The target was 7-cyano-7-deazaguanine synthase from Hahella chejuensis, an enzyme in the pathway to the modified tRNA nucleoside queuosine. Its binding site was formed largely by loops, with contributions from helices and strands, and mixed hydrophobic patches with charged side chains and exposed backbone.

Target sequence: MNQSDTSLIPNRAVAIFSGGMDSFTLLNELVQEGKEVFALSFNYGQRHSKELECARQVCESLNIAHKIIDITAINSLLAGSSLTDDIQVPEGHYEEENMKSTVVPNRNMILLSLAIGYAVSLKAEAVYYGAHGGDHAIYPDCRPAFVEIMSEASKLANYEPVEVRAPYLYETKIEILRRGLALGLDYGQTWTCYNGREKACGKCGSCVERLEAFDKNDATDPLAYESVCTG

Starting minibinder, 77 residues: MSEDDRKFERFLKNLKEAIIKLGFSEEEAEEIVEYLSGIRGYFSVFRSMYGDEALDDPELFAEYFRFIMLSLYASSI

Predicted structure:
Amino acid sequence: MNQSDTSLIPNRAVAIFSGGMDSFTLLNELVQEGKEVFALSFNYGQRHSKELECARQVCESLNIAHKIIDITAINSLLAGSSLTDDIQVPEGHYEEENMKSTVVPNRNMILLSLAIGYAVSLKAEAVYYGAHGGDHAIYPDCRPAFVEIMSEASKLANYEPVEVRAPYLYETKIEILRRGLALGLDYGQTWTCYNGREKACGKCGSCVERLEAFDKNDATDPLAYESVCTG
Amino acid sequence: MSEDDRKFERFLKNLKEAIIKLGFSEEEAEEIVEYLSGIRGYFSVFRSMYGDEALDDPELFAEYFRFIMLSLYASSI
């Protein structure tokens, strides 16, 4: 029998879990599917800690193994990235190249690489992250081709093939929320606002899309907002 | 067509033009506008922040799109 020391444990998975609504839905769906889920969150120097605190609390309540990994030490390699710097618009120009050069969207490649390493150590079959259809219109590291290539690279780089999976890749935020509402999930346990104030701002892209998703599902967002603009 | 419908069409046109000026191709800009969830919400927020007279101000559209991109990317995990 060559199965006594199998490299991968079926249904064991790593889920990247930011504390936002999409990764929260993903985490809960994986649990409902019967997966043995290991949640992985990253401190990469984001503006505030509200998402990570939500992630910690959710994993505690669900009794899910959870690691928050500090990767701020690599920020000197990422200077000029919109994720980690006080990014200034290049002087005298809002020209086409300036915007693309200001946004360097390789964050998910870095995070997925680390998550793959964790999955290998756990003998997990897969890494999951919550990239969805709206993300890939703007961000290359959320696109179907990127996910496919990252998954192939992972299979080639390891003695056992760990997959990268993005189940929401062809879904809208509206559809993802519909799934979670059907499961009875409490989105008051999540945070998505760019600003880290007491209430969500209601005006940033994350708030706009979150509020739209609730509106289109005929549901009320449990977060408190400073303002709500509806179209 | 209603006044708000005309204003919304102008918003979409000017947002798309701003995206192109910020370094995206016409094809990329079209795709971005098509896939932004809650595009009516972005219209409402723009008007709330800047007023309807801003619908003809290209610099405000560029600034607004930067705000959208920054906030979406920060939470896109």

All structures and all effects on binding described here were computed rather than measured. Each candidate was made from, and compared with, the best design so far, called the template.

In the starting model, binder residues 66 to 77, in the last helix and tail, supplied much of the interface, reaching from target Met99 past Tyr139 and Tyr194 to Ile16. Earlier binder segments lay against target Lys100, Ile138, Lys203 and Glu209.

## Candidate 1: V45I, F65V, L72N

Together, V45I, F65V and L72N were predicted to impair binding. Binder Ile45 kept the valine's contacts with target Lys203 and Cys229, and position 65 had hardly been engaged. The clearest change was at position 72, where leucine had rested against target Tyr139, Gly205 and Glu209. Asparagine hydrogen-bonded to Glu209 and the Ser206 backbone but lost Tyr139. The polar bonds may not have repaid the lost packing, although this substitution was not tested alone.

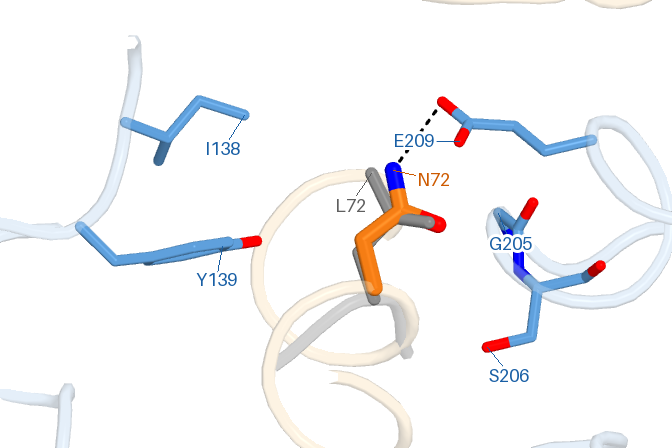
L72N with target Tyr139, Gly205, Ser206 and Glu209, showing the old side chain in gray, the new one in orange and target residues in blue. The close-ups each come from a single predicted structure, whose polar contacts are dashed; some don't hold up in repeat predictions, and the text doesn't count them.

## Candidate 2: F67Y

F67Y left computed binding about the same. Binder Phe67, in the last helix, had lain against target Lys203 and Cys204. Tyrosine, which adds a hydroxyl to the ring, kept Cys204, exchanged Lys203 for Glu91 and hydrogen-bonded to Asn195. The new bond brought no net benefit, and the substitution was not kept.

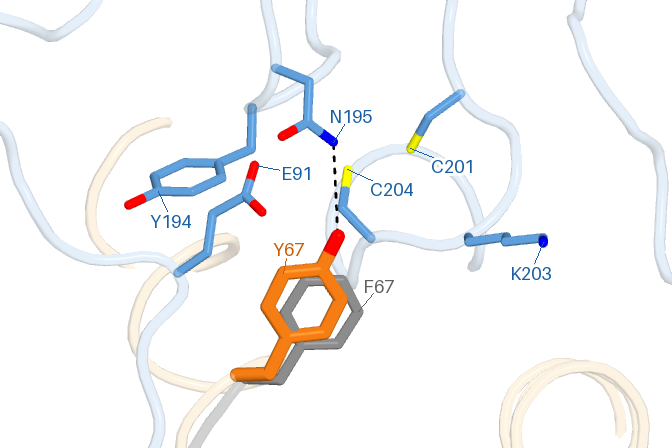
F67Y beside target Glu91, Asn195, Lys203 and Cys204.

## Candidate 3: K21E, R66K, F67Y

With K21E, R66K and F67Y, the modelled interaction was essentially as strong as before. The charge reversal at binder position 21 fell at the margin of the interface. Lys66 preserved the arginine's contact with target Met99, adding Tyr94 and a hydrogen bond to the Glu96 backbone, while binder Tyr67 met target Val89, Lys203 and Cys204. These two conservative changes retained their original partners, which may explain the level result.

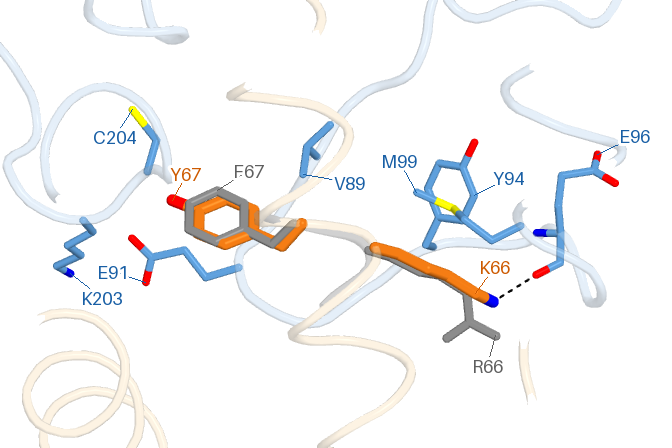
R66K and F67Y among target Val89, Tyr94, Glu96, Met99, Lys203 and Cys204.

## Candidate 4: G38Y, Y42H, F67Q

Combining G38Y, Y42H and F67Q had little effect on predicted binding. Binder Tyr38 only grazed target Glu212. The smaller His42 kept target Val208 but lost the tyrosine's hydrogen bonds to Gly205 and Glu209, and binder Gln67 gave up Lys203 and Cys204. Meanwhile, binder Tyr35 formed its own hydrogen bond to Glu209, possibly offsetting some of these losses.

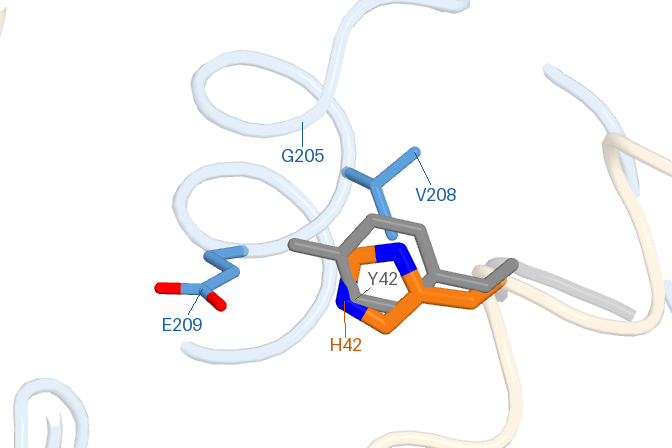
Y42H next to target Gly205, Val208 and Glu209.

## Candidate 5: S71H

Computed binding went down with S71H. Binder Ser71, in the last helix, had fitted against target Tyr194 and Cys204, hydrogen-bonding through its hydroxyl to the Gly205 backbone and through its own backbone to Ser206. Histidine touched Ile87 and Tyr194 but made neither bond. The ring was probably too large to approach this target loop as serine had.

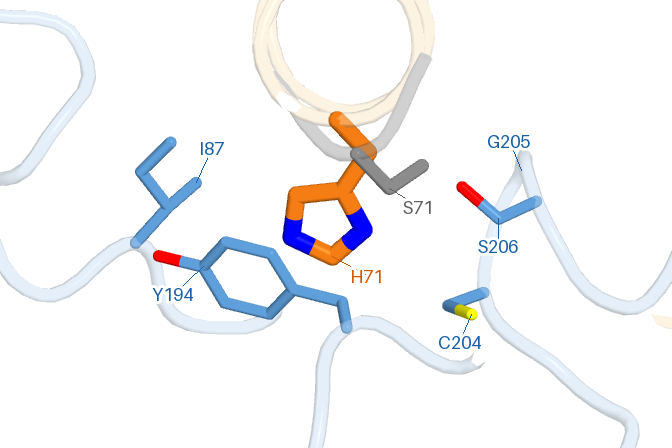
S71H with target Ile87, Tyr194, Cys204, Gly205 and Ser206.

## Candidate 6: I20M, F67Y

The pair I20M and F67Y was predicted neither to improve nor to impair binding. Binder position 20, in the first helix, had no lasting contact with the target before or after. Tyr67 now added target Val89 and Pro90 and hydrogen-bonded to the backbone of Lys203 and Cys204. Binder Leu22 and Gly23, however, lost their bonds to target Met99 and Lys100, so gains and losses may have cancelled.

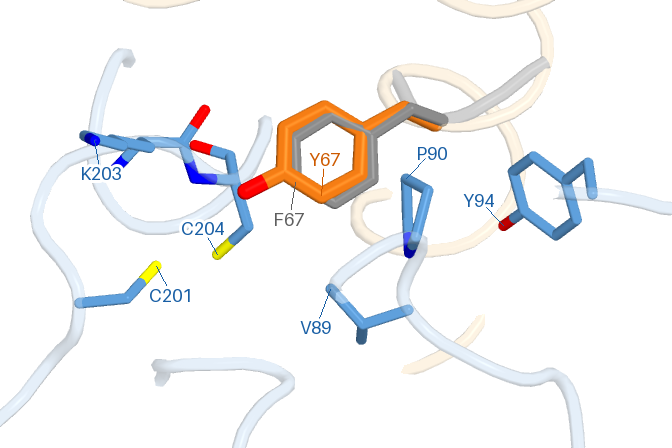
F67Y near target Val89, Pro90, Lys203 and Cys204.

## Candidate 7: I20R, S76L

After I20R and S76L, computed binding held steady. Binder Arg20 found no stable partner. In the tail, Ser76 had hydrogen-bonded to target Arg107; leucine bonded to that residue through its backbone instead and lay against Asp135, Tyr139 and Cys142. The position evidently had room for a larger side chain, but filling it brought no apparent advantage.

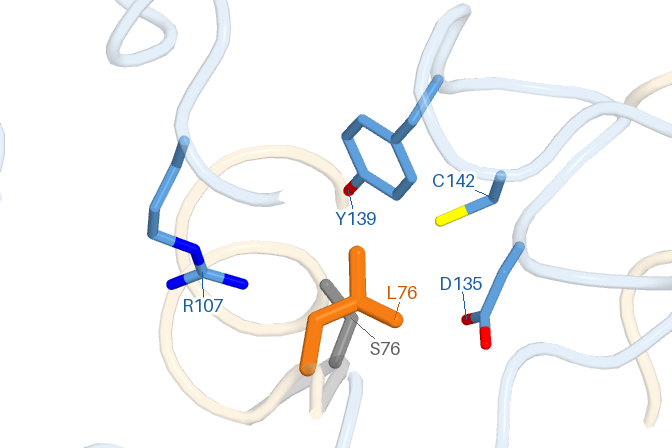
S76L among target Arg107, Asp135, Tyr139 and Cys142.

## Candidate 8: V45E

V45E was predicted to diminish binding. Binder Val45, in the third helix, had sat against target Lys203 and Cys229. Glutamate might seem a natural partner for lysine, but lysine also offers a nonpolar stem, and a charge is costly where water is excluded. This explanation remained tentative because the candidate could not be placed reliably on the target.

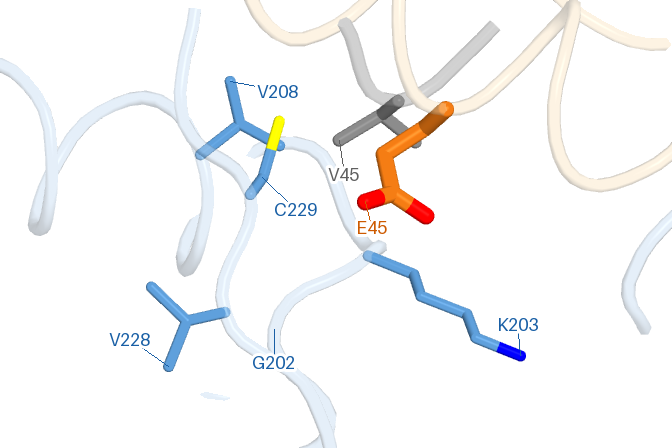
V45E with target Lys203, Val208 and Cys229.

## Candidate 9: K21F, S71Y

The modelled interaction got weaker with K21F and S71Y. No dependable bound arrangement emerged, so the new contacts were unknown. Binder Lys21 had only brushed target Tyr94, whereas Ser71 had been closely engaged. Crowding by tyrosine at 71 would agree with the histidine result, though a contribution from K21F could not be excluded.

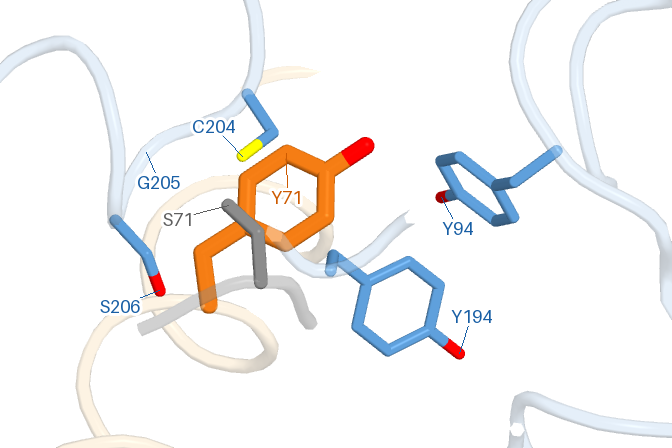
S71Y beside target Tyr194, Cys204, Gly205 and Ser206.

## Candidate 10: I77F

I77F made no appreciable difference to computed binding. The binder's terminal isoleucine had contacted target Ile16, Ser18, Arg107 and Leu111. Phenylalanine kept these and also reached Tyr44, suggesting that this partly hydrophobic pocket accepted either shape. The starting design remained the template.

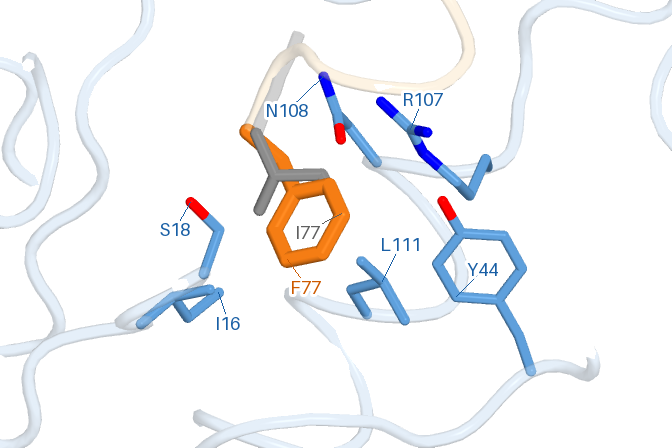
I77F among target Ile16, Ser18, Tyr44, Arg107 and Leu111.

## Candidate 11: L22A

Computed binding went up with L22A. Binder Leu22, at the end of the first helix, had leaned on target Tyr94 and Met99 and shared a backbone hydrogen bond with Met99. Alanine only skimmed Asn98, Met99 and Lys100, so the contacts did not explain the gain. One possibility is that a small, helix-favoring residue was easier to accommodate beside this target loop. This candidate became the template.

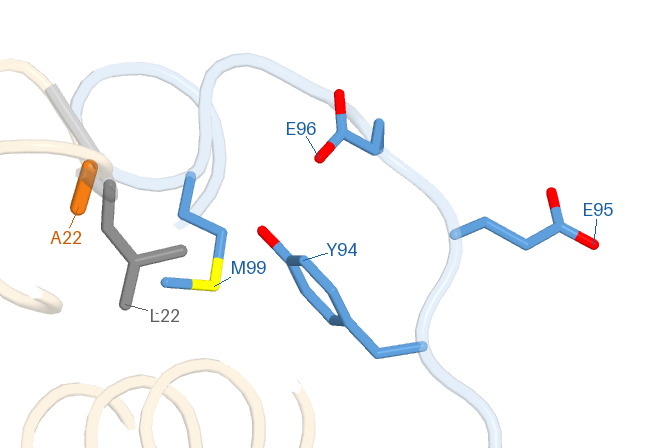
L22A near target Tyr94, Glu95, Glu96 and Met99.

## Candidate 12: S48E, F67Y, L70E

Adding S48E, F67Y and L70E was predicted to improve binding slightly. In the binder's third helix, Glu48 formed a salt bridge with target Lys203, which serine had scarcely reached. Tyr67 lay against target Tyr194 and Cys204 and hydrogen-bonded to Asn195. Binder Glu70 retained target Ser82 but lost the leucine's contacts with Leu83 and Tyr194. The new charge pair was a plausible contributor, since F67Y alone had been neutral earlier, but the effects were not separated. All three substitutions were carried forward.

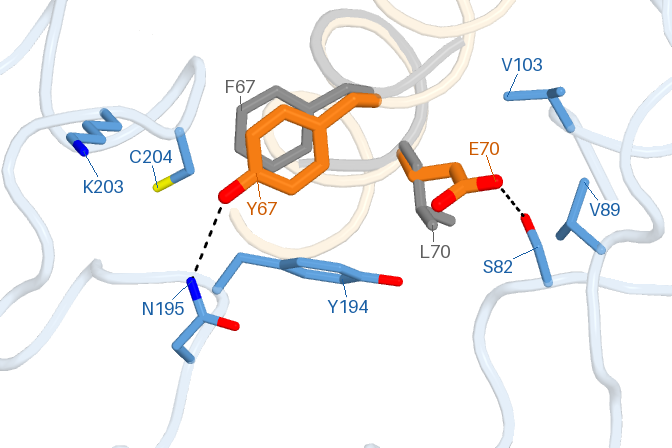
F67Y and L70E with target Ser82, Tyr194, Asn195, Lys203 and Cys204.

## Candidate 13: R66I, E70L

R66I, together with the reversion E70L, left predicted binding about level. Binder Ile66 stayed on target Met99 and exchanged Tyr94 for Glu96, while Leu70 met target Thr102 and Tyr194 in place of Ser82. Elsewhere, binder Ala22, Phe24 and Glu28 lost interactions with target Lys100, perhaps balancing any gain in nonpolar packing. The template was unchanged.

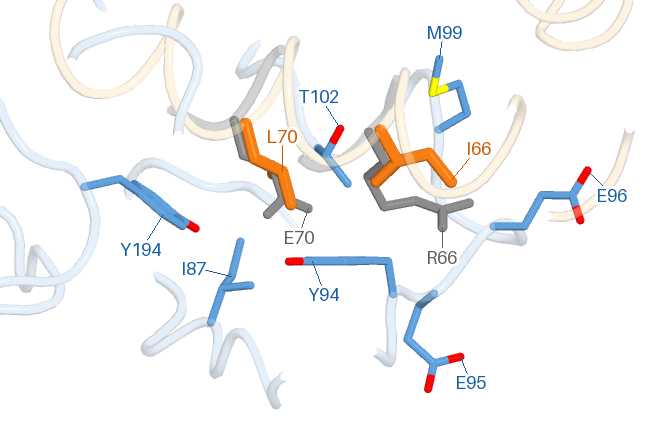
R66I and E70L near target Tyr94, Glu96, Met99, Thr102 and Tyr194.

## Candidate 14: D57N, R66I

With D57N and R66I, the modelled interaction got slightly stronger. Binder position 57 lay in a loop without persistent target contact. Ile66 rested on target Met99 and Val103, a good chemical match for a branched hydrocarbon, where arginine had met Tyr94 and Met99. Binder Tyr35 also gained a hydrogen bond to target Glu209 as binder Ser37 lost one. The hydrophobic fit may have helped, but so might removing the charge at 57. Both substitutions entered the template.

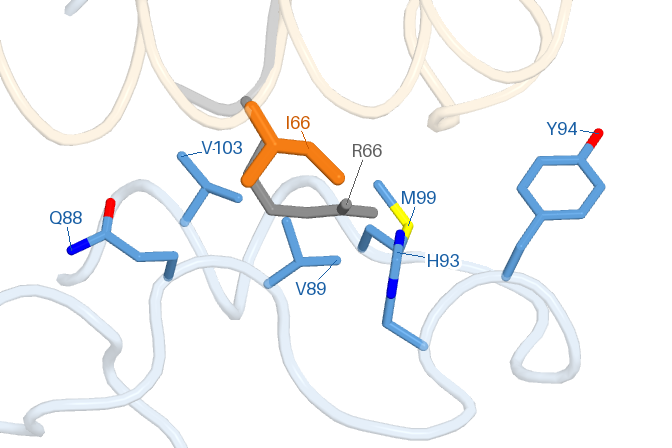
R66I beside target Tyr94, Met99 and Val103.

## Candidate 15: A22L, I39N, E70L

Computed binding went down sharply with A22L, I39N and E70L. In the current template, binder Ala22 made backbone hydrogen bonds with target Met99 and Lys100; leucine kept only the latter bond. Binder Ile39, in a loop, had lain across target Glu209 and Glu212, whereas asparagine barely reached Glu212. Binder Glu70 had hydrogen-bonded to target Ser82 and Tyr194, which leucine's side chain could not do, and Leu70 instead met Ile87, Thr102 and Val103.

The binder as a whole also shifted. Undoing L22A probably contributed to the loss, but each substitution's share was unknown, and none was kept.

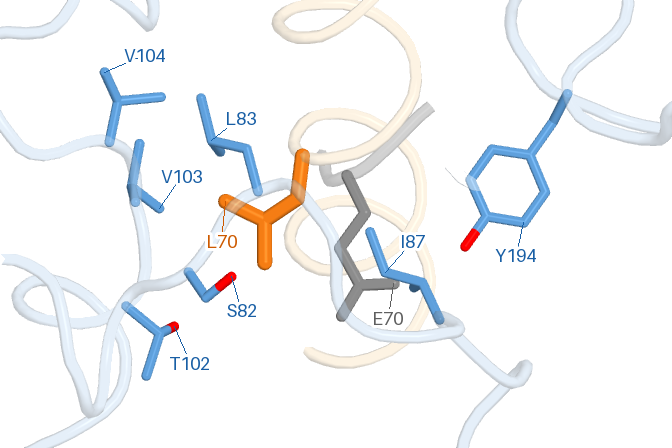
E70L among target Ser82, Ile87, Thr102, Val103 and Tyr194.

## Candidate 16: I39K, L72V, I77M

The combination of I39K, L72V and I77M was predicted to impair binding. Binder Lys39 kept the packing against target Glu209 and Glu212 and added salt bridges to both. The shorter Val72 retained target Tyr139 and Gly205 but lost Glu209, while binder Met77 kept target Leu111 and traded Ile16 for Tyr44 and Asn108. Altered packing at 72 or 77 may have outweighed the salt bridges, which often yield little once the cost of shedding water is paid. The candidate was set aside.

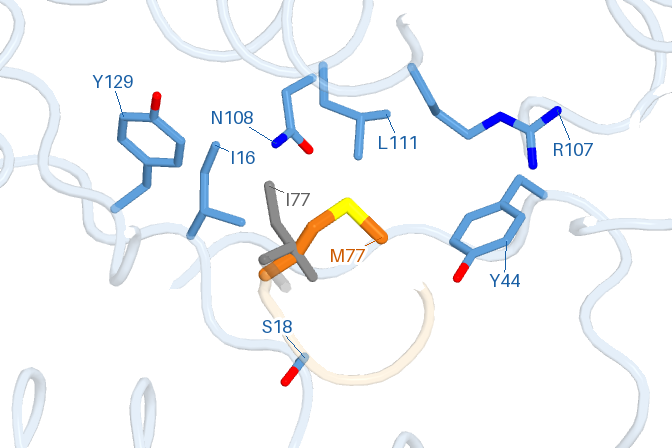
I77M with target Ile16, Tyr44, Asn108 and Leu111.

## The final design

Candidate 14 was the best overall, carrying L22A, S48E, D57N, R66I, F67Y and L70E. Its predicted binding was far stronger than that of the starting design, and its interface was modelled with moderate confidence.

Final sequence: MSEDDRKFERFLKNLKEAIIKAGFSEEEAEEIVEYLSGIRGYFSVFREMYGDEALDNPELFAEYFIYIMESLYASSI

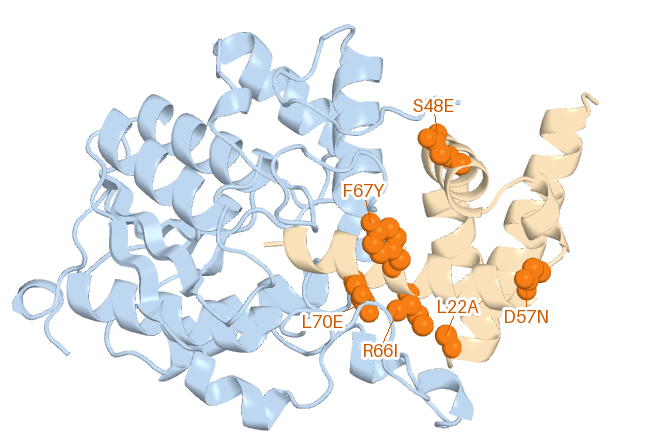
The whole final complex, with the target in pale blue, the binder in pale orange and side chains that differ from the start as orange spheres.

The predictions favored a binder anchored by its last helix and tail. Small, hydrogen-bonding Ser71 fitted the target loop around Gly205, Leu72 spanned target Tyr139 and Glu209, and isoleucine or phenylalanine at 77 reached target Ile16 and Leu111. Binder Met69 and Tyr73 were extensively engaged around target Tyr139, although neither was varied.

Around this core, the clearest preferences were for alanine over leucine at 22 and nonpolar valine over glutamate at 45. With support only from combined substitutions, the predictions also favored binder Glu48 near target Lys203, hydrophobic Ile66 against Met99 and Val103, Glu70 bonding to Ser82 and Tyr194, and retention of Ile39. Position 67 was comparatively tolerant. The changes to avoid were bulky rings at 71, a negative charge at 45 and, less certainly, shorter side chains at 72 or polar ones at 39.